# Tuning a minibinder against a cyclic nucleotide-binding protein

The target is a cyclic nucleotide-binding domain-containing protein from Alphaproteobacteria. Its site is a largely helical surface, rich in nonpolar side chains and bordered by charged and polar ones. All structures and all effects on binding described here came from computation rather than experiment.

Target sequence: MAHDIVIERKVVAAGEYVFKQGSMGRTAYIVQTGSVDILRRDEEGEDRLLANVGPGSIFGEMALIDESPRMASARAGAGEGATVIVVTEQMFLHKLETCDPFIRKLMHIMAETIRDMSKKQQKGTP

Starting binder: MSEEKKEKRKELIEYAKKLFKEFQKIVKKIKEEGGIPSKKQMKELKEIYHQAMKVFIQLMLLQ

Computed backbone of the complex, before any changes:
Amino acid sequence: MAHDIVIERKVVAAGEYVFKQGSMGRTAYIVQTGSVDILRRDEEGEDRLLANVGPGSIFGEMALIDESPRMASARAGAGEGATVIVVTEQMFLHKLETCDPFIRKLMHIMAETIRDMSKKQQKGTP
Amino acid sequence: MSEEKKEKRKELIEYAKKLFKEFQKIVKKIKEEGGIPSKKQMKELKEIYHQAMKVFIQLMLLQ
């Protein structure tokens, strides 16, 4: 069983937010029980439901890779709410160092390329 | 690891390869056009990188 390390869980009552669009956070989550609504503010400022994700689904994963603010809100679904597994940056970094060498290499190449291309687009070095 | 997990892992790796091919295609086009990416091209590269991150997380969870 690949998940024998200490697992932190978070119980989120129906309608409560795991995180809100625009906030900062360095964790991803996996739905263990219940469901989670993914919401994004439209151009008129109204939250629009993008998805309802159930057990086994991952959300909030951009926070582990990109230091930008949350791109959407995550809210426990109606009824029973949700229990989520917390995926920390520490767990992510550990797994990256021990992951398939091919995937690790691809991730590094893509990240480096994006950094280089971003510098060229900005016409100058900060 | 079960046979079901081994098959899912293979599918994820193949998808990662597909993502990388599309990434490199965009990079090649940027280089052919003078090496400075457009705003749209940068968005495309970042979107592919985001999808690759999701694949990595899924592979992490299969263990």
């Amino acid at each position: 069983m690949a998940h024998d390390i200490v697992i932190e869980r978070k119980v989120v009552a129906a309608g409560e937010y795991v995180f809100k669009q625009g906030s900062m956070g360095r964790t991803a989550y996996i739905v263990q029980t219940g469901s989670v609504d993914i919401l994004r503010r439209d151009e008129e400022g109204e939250d629009r439901l993008l998805a309802n994700v159930g057990p086994g689904s991952i959300f909030g994963e951009m926070a582990l890779i990109d230091e930008s603010p949350r791109m959407a809100s995550a809210r426990a679904g109606a009824g029973e709410g949700a229990t989520v597994i917390v995926v920390t940056e520490q767990m992510f970094l550990h797994k990256l160092e021990t992951c398939d060498p091919f995937i690790r290499k691809l991730m590094h190449i893509m990240a480096e390329t994006i950094r280089d291309m971003s510098k060229k687009q900005q016409k100058g070095t900060p | 690891m079960s046979e079901e997990k081994k098959e899912k892992r293979k599918e994820l790796i193949e998808y990662a390869k597909k993502l990388f091919k599309e990434f490199q295609k965009i990079v090649k086009k940027i280089k052919e056009e003078g090496g400075i990416p457009s705003k749209k091209q940068m968005k495309e590269l970042k979107e592919i990188y985001h999808q690759a991150m999701k694949v990595f997380i899924q592979l992490m969870l299969l263990q």

The 63-residue binder met the target with two helices and their connecting loop. Each round applied substitutions to the running best, which was replaced only when a variant was predicted to improve on it.

## Round 1

The Phe20Leu + His50Phe variant was predicted to bind no differently from the running best, the starting design. In the first helix, Leu20 kept target Met110 but traded Leu106 and Ile109 for Phe102. In the second, Phe50 added target Ile65 to the histidine's contacts with Glu61 and Met62. Either both changes mattered little or they offset each other.

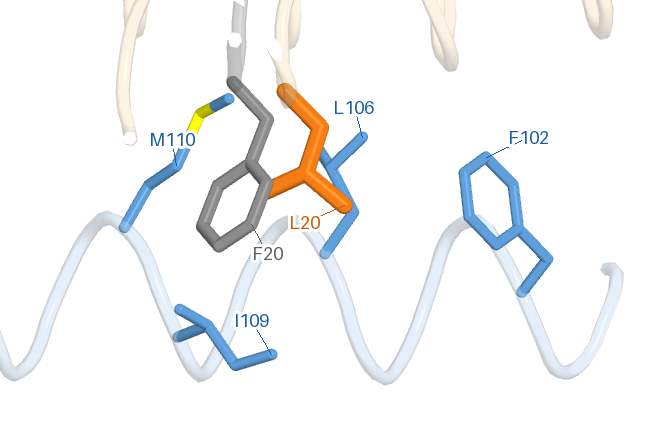
Phe20Leu, with the old side chain in gray, the new one in orange and target Phe102, Leu106, Ile109 and Met110 in blue. The close-ups each come from a single predicted structure, whose polar contacts are dashed; the description keeps to bonds found in a majority of the models.

## Round 2

Ile57Leu brought no predicted change from the running best. Moving the branch point of this second-helix side chain preserved its contact with target Ile58 and added Phe92, but the extra contact brought no evident benefit.

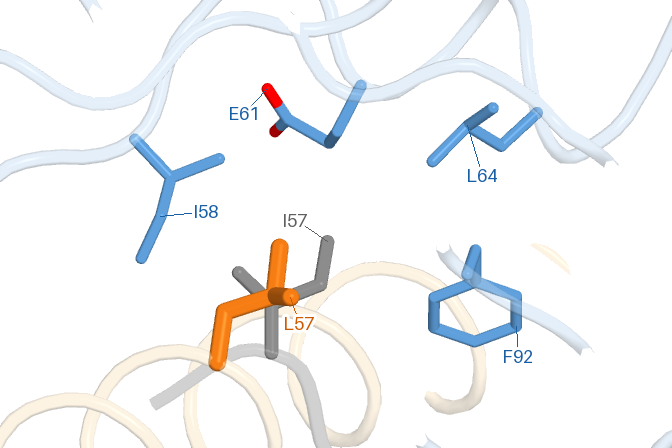
Ile57Leu beside target Ile58, Glu61, Leu64 and Phe92.

## Round 3

Ile13Leu + Ile48Leu was expected to strengthen the complex, and both substitutions were carried forward. Binder residue 13, in the first helix, shifted from target Phe102 to Asp100 and Ile103, while residue 48 only grazed target Met110 before and after. Repacking at 13 is a plausible cause, as is leucine's greater preference for helices, but neither substitution was tested alone.

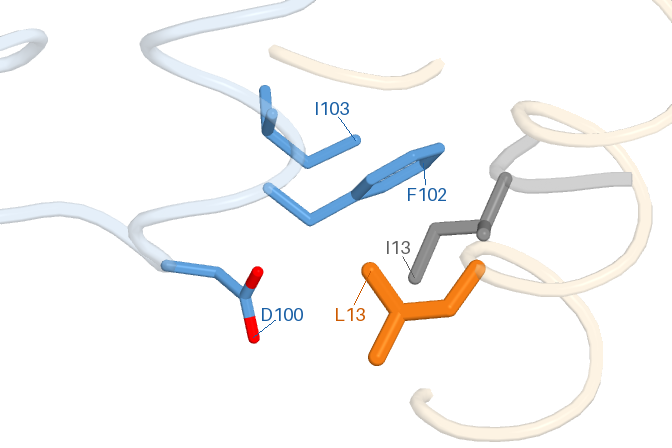
Ile13Leu beside target Asp100, Phe102 and Ile103.

## Round 4

For Ala16Lys + Lys39Glu, predicted affinity fell below the running best. Ala16 had sat lightly against target Phe102, Ile103 and Leu106, whereas lysine pressed on Ile103 and Leu106, bringing a charge to a nonpolar patch. Binder Arg9 lost its salt bridge to target Asp100, and binder Lys17 left Phe102. Residue 39 remained marginal to the interface, so crowding at 16 seemed the likelier cause.

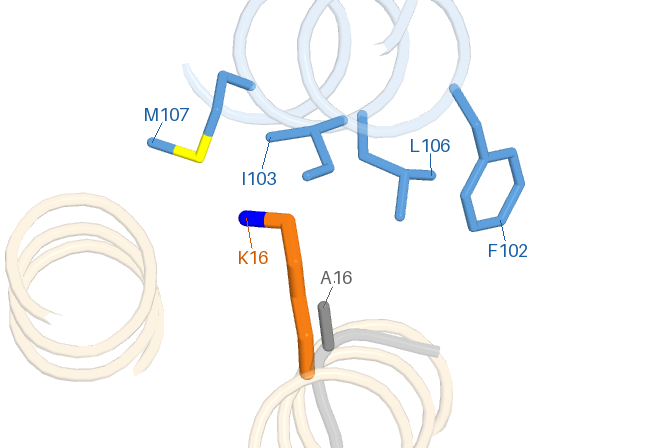
Ala16Lys beside target Phe102, Ile103, Leu106 and Met107.

## Round 5

The binder bearing Pro37Ala performed like the running best in the prediction. This loop residue stopped resting on target Met117 and Gln121 but kept its backbone hydrogen bond to Gln121. The proline ring's packing therefore appeared dispensable.

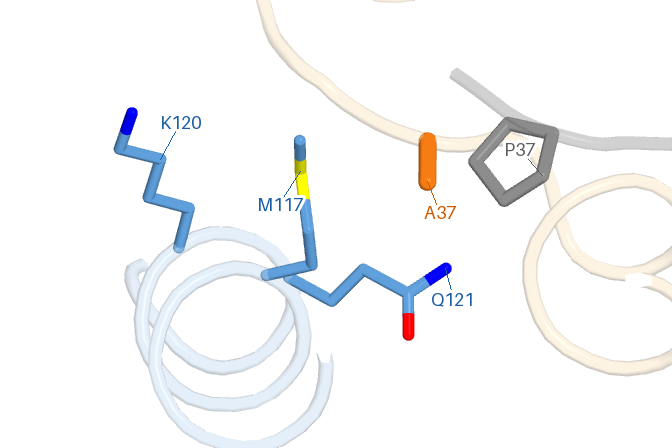
Pro37Ala beside target Met117, Lys120 and Gln121.

## Round 6

With Phe20Val + Phe56Tyr, the modelled binder appeared to hold the target less tightly. The shorter Val20 retained only target Leu106. Tyr56 stayed in the phenylalanine's pocket among target Phe92, Leu96, Cys99 and Ile103, and hydrogen-bonded to the backbone of Lys95 and Leu96. Those bonds may not have repaid the cost of burying a hydroxyl, though valine, a poor helix former, could also have been responsible.

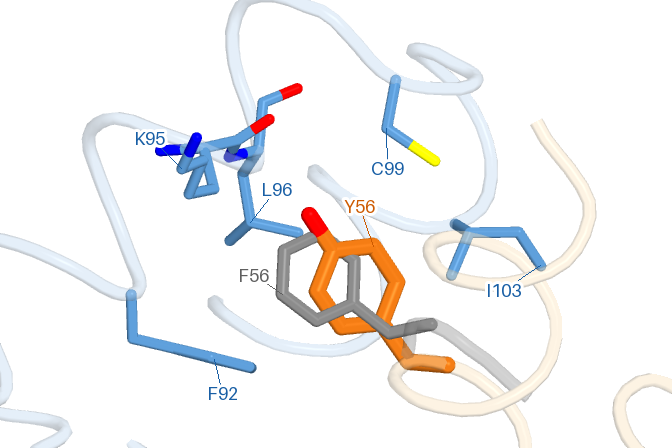
Phe56Tyr beside target Phe92, Lys95, Leu96, Cys99 and Ile103.

## Round 7

The Pro37Arg + Met53Ala variant was computed to bind about as well as the running best. Arg37 found no stable partner, and Ala53 gave up most of the methionine's packing against target Ile58, Glu61, Phe92 and Met107. A new salt bridge from binder Lys46 to target Asp66 may have compensated, although binder Lys43 also came near the like-charged target Arg40.

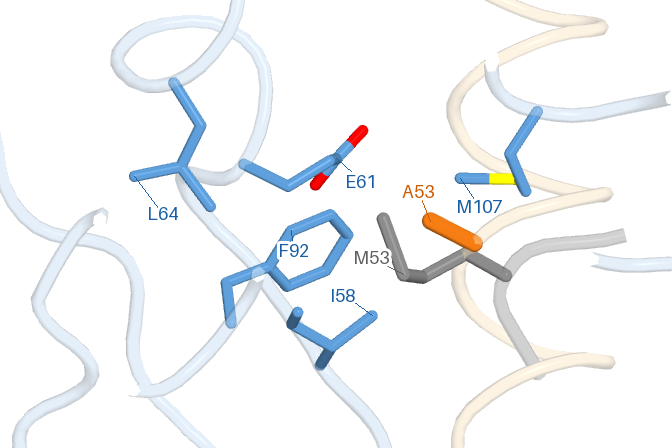
Met53Ala beside target Ile58, Glu61, Leu64, Phe92 and Met107.

## Round 8

Phe23Met + His50Tyr was a predicted regression from the running best. Met23 touched the same target residues as the phenylalanine, Met110, Thr113 and Ile114, but with a flexible chain in place of a broad ring. Tyr50 added target Met62 but lost the hydrogen bond that His50 made to Glu61 in the running best. Binder Pro37 also lost its backbone bond to target Gln121. Either substitution could have carried the cost.

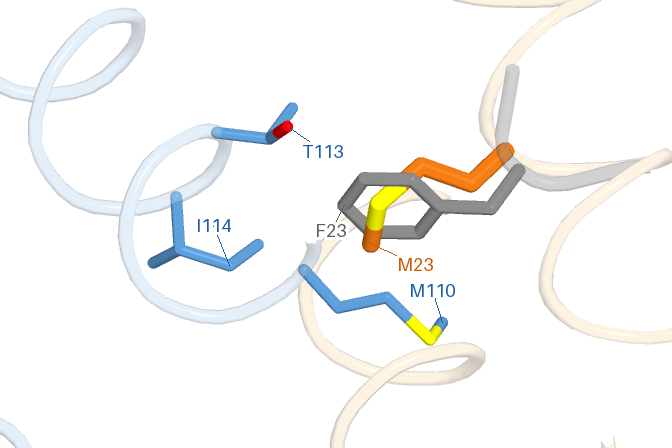
Phe23Met beside target Met110, Thr113 and Ile114.

## Round 9

Pro37Ile + Ala52Phe was expected to weaken the complex. Ile37 kept target Met117, but the loop's hydrogen bonds to Gln121 disappeared. Phe52 reached beyond the alanine's partner, target Met110, to Ile103, Leu106 and Met107. Since other replacements at 37 had been tolerated, the ring at 52 may have been too bulky for the space between the helices.

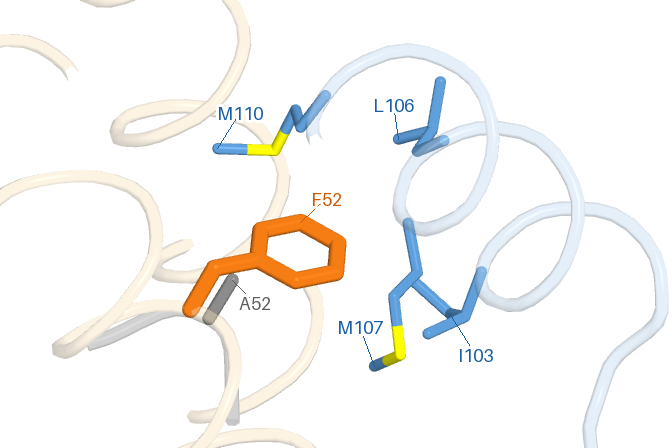
Ala52Phe beside target Ile103, Leu106, Met107 and Met110.

## Round 10

For Leu13Glu + Tyr49Leu, computed affinity dropped relative to the running best. Glu13 abandoned target Ile103 and placed a negative charge near Asp100, whose salt bridge with binder Arg9 was lost. Leu49 kept the tyrosine's contacts with target Ile65, Met107, Met110, Ala111 and Ile114, but no longer reached Glu61 or Met62. Charge repulsion and a less well filled pocket were both credible causes.

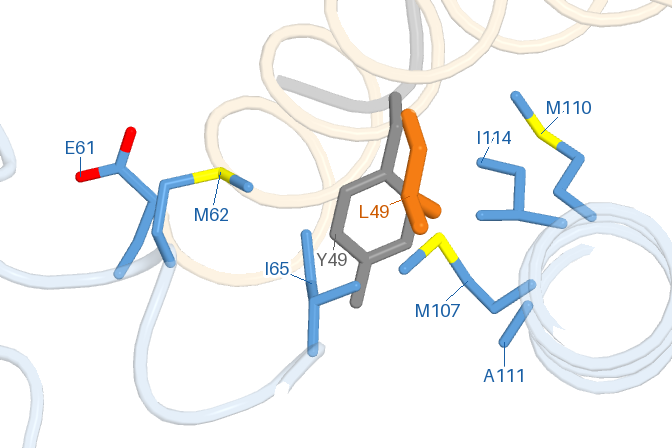
Tyr49Leu beside target Glu61, Met62, Ile65, Met107, Met110, Ala111 and Ile114.

## Round 11

The binder bearing Met53Leu + Leu59Val underperformed the running best in the prediction. Leu53 lost target Ile58, and the shorter Val59 fell away from target Ile103. Because even alanine at 53 had been tolerated in another pairing, suspicion leaned toward position 59, although branched leucine might simply have fitted poorly at 53.

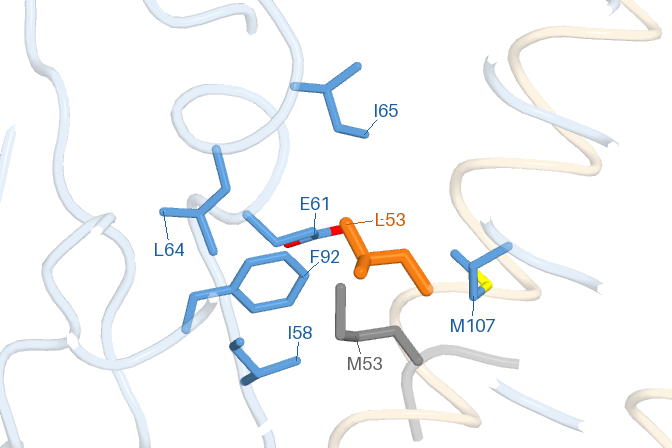
Met53Leu beside target Ile58, Glu61, Leu64, Ile65, Phe92 and Met107.

## Round 12

With Arg9Leu + Ile30Glu, the modelled binder appeared to hold the target just as tightly. Leu9 could not replace the salt bridge to target Asp100, while Glu30 still lay against target Met117, as the isoleucine had. Binder Val27 and Leu45 picked up target Thr113 and Met117, respectively. The salt bridge thus looked nonessential, making it a doubtful sole explanation for rounds 4 and 10.

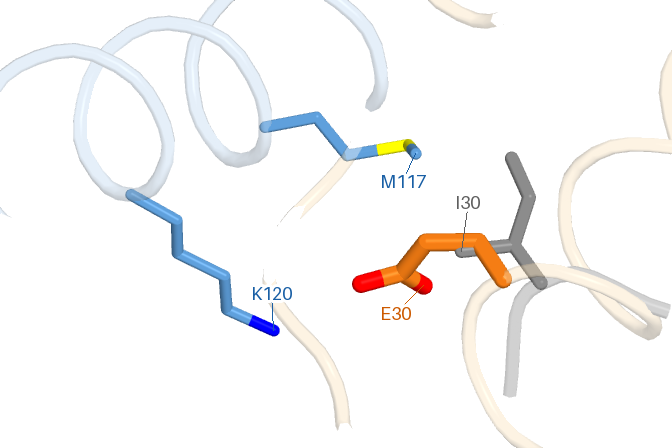
Ile30Glu beside target Met117 and Lys120.

## Round 13

The Leu13Trp + Lys39Ser variant was predicted to be a weaker binder than the running best. Trp13 added target Phe102 to the leucine's contacts, but binder Arg9 lost its salt bridge to Asp100. Ser39, like the lysine, only brushed target Gln121. The large indole may have disturbed this end of the interface, although a cost from replacing Lys39 could not be excluded.

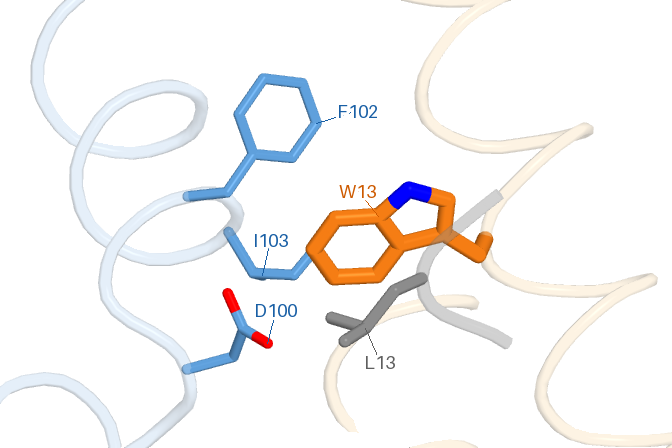
Leu13Trp beside target Asp100, Phe102 and Ile103.

## Round 14

Pro37His left predicted binding level with the running best. His37 made no lasting target contact, and binder Ser38 lost its backbone bond to target Gln121. Meanwhile, binder Leu45 gained target Ile114, and binder Lys46 paired with target Asp66. As in round 7, contacts on the second helix may have made up for a looser loop.

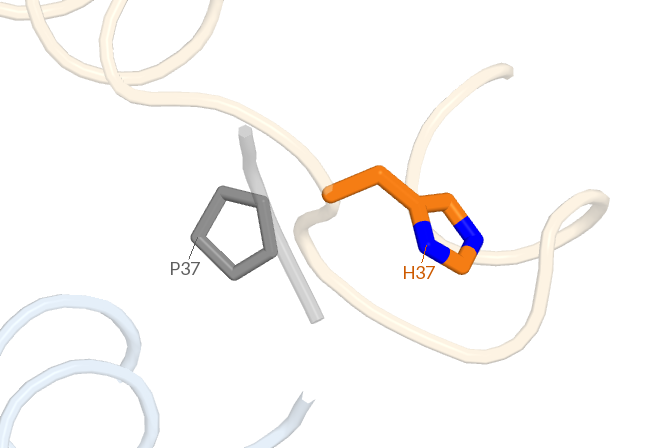
Pro37His, with the old binder laid onto the new pose and no target residue close enough to be drawn.

## Round 15

Lys46Arg + Lys54Val was expected to strengthen the complex, and the pair joined the running best. Lys46 had rested on target Ile114, whereas arginine lay against Met62 and hydrogen-bonded to Ser118. Lys54 had no persistent partner in the previous best, and valine just reached target Ile58. Arginine's long chain and polar tip suited this mixed surface, though its share of the gain was not isolated.

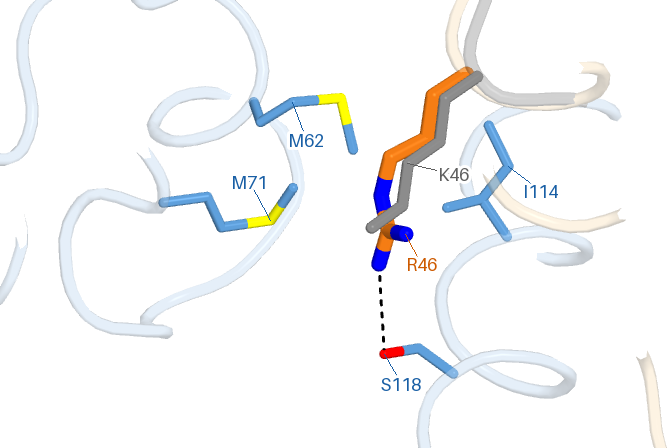
Lys46Arg beside target Met62, Met71, Ile114 and Ser118.

## Round 16

For Tyr49Phe, predicted affinity rose, and the variant became the running best. The ring kept the same target partners: Glu61, Met62, Ile65, Met107, Met110, Ala111 and Ile114. Binder Leu13 also regained target Asp100, a contact that came and went regardless of outcome. The tyrosine hydroxyl had shown no hydrogen bond to the target, so removing it probably spared the cost of burying a polar group while keeping the pocket filled.

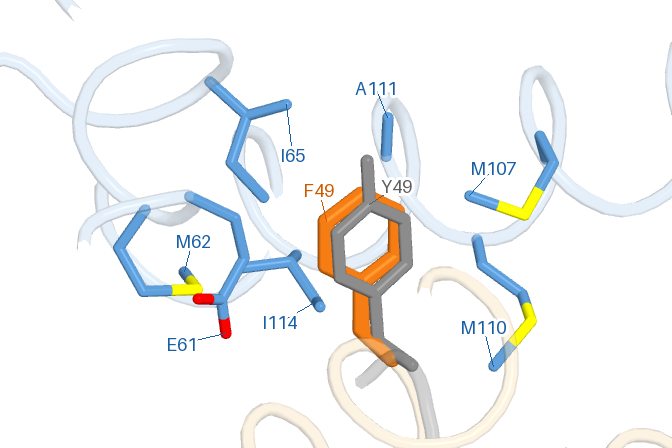
Tyr49Phe beside target Glu61, Met62, Ile65, Met107, Met110, Ala111 and Ile114.

## Round 17

The binder bearing Leu48Phe + Met53Lys fell far short of the running best in the prediction. Phe48 lost the leucine's light contact with target Met110. Lys53 kept target Met107, touched Ile65 and bonded to its backbone, but left Ile58, Glu61 and Phe92. Binder Arg46 and Phe49 also lost target Met62 and Glu61, respectively. A charge in the nonpolar center of the interface was the likeliest, though unproven, cause.

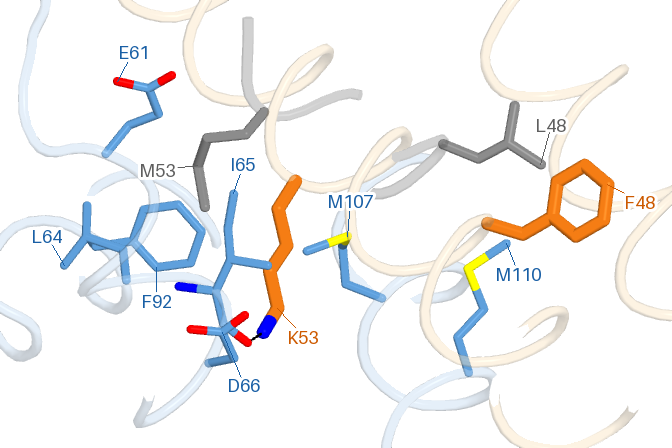
Met53Lys and Leu48Phe, shown with target Glu61, Leu64, Ile65, Asp66, Phe92, Met107 and Met110.

## Round 18

With Phe20Glu + Met60Leu, the modelled binder appeared to hold the target more tightly, and both substitutions were kept. Glu20 retained target Leu106 and traded Ile109 and Met110 for Phe102, while Leu60 rested on target Lys95 as the methionine had. Binder Ala16 and Leu45 gained target Phe102 and Ile114, respectively. These contacts did not readily explain the improvement, and neither substitution could be credited alone.

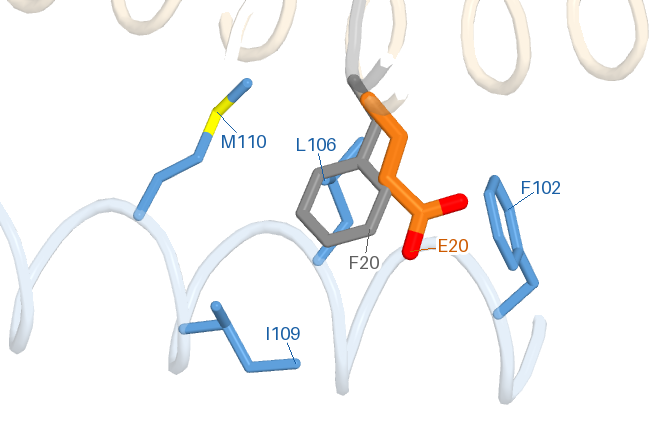
Phe20Glu beside target Phe102, Leu106, Ile109 and Met110.

## The final design

The round 18 variant was the best overall, carrying Ile13Leu + Phe20Glu + Lys46Arg + Ile48Leu + Tyr49Phe + Lys54Val + Met60Leu. It was predicted to bind far better than the starting design, with a confidently modelled interface.

Final binder: MSEEKKEKRKELLEYAKKLEKEFQKIVKKIKEEGGIPSKKQMKELRELFHQAMVVFIQLLLLQ

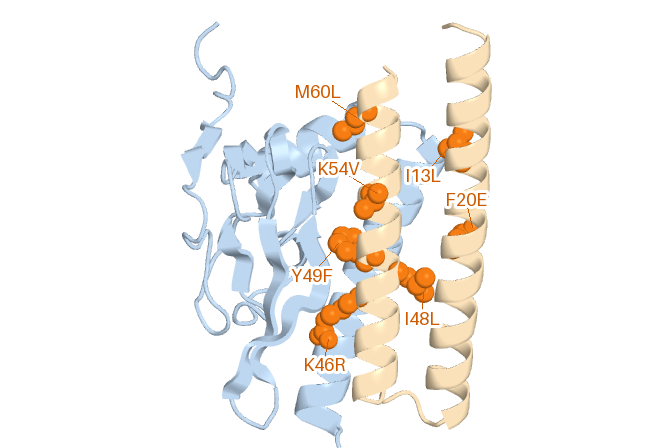
The final complex, with the target in pale blue, the binder in pale orange and side chains that differ from the start as orange spheres.

## What this target wants from a binder

The predictions favor a nonpolar core carried mainly by the binder's second helix. The clearest preference is for phenylalanine over tyrosine at binder position 49, facing target Ile65, Met107, Met110 and Ile114. Evidence from paired substitutions also supports keeping binder Phe56 near target Phe92 and Leu96, Phe23 against target Met110, Thr113 and Ile114, and Leu13 and Leu59 against target Ile103. Binder positions 16 and 52 seem best kept small, and 53 uncharged.

At the rim, the favored design has Arg46 against target Met62 and Met71, and His50 hydrogen-bonded to target Glu61. Binder positions 9, 30, 37 and 57 tolerated changes, and position 20 did not need an aromatic ring.

The predictions argue against burying a charge or an unpaired hydroxyl, placing an acid beside target Asp100, and putting large rings at binder positions 13 or 52. Added contacts alone were a poor guide, since several variants gained them and were still predicted to bind less well.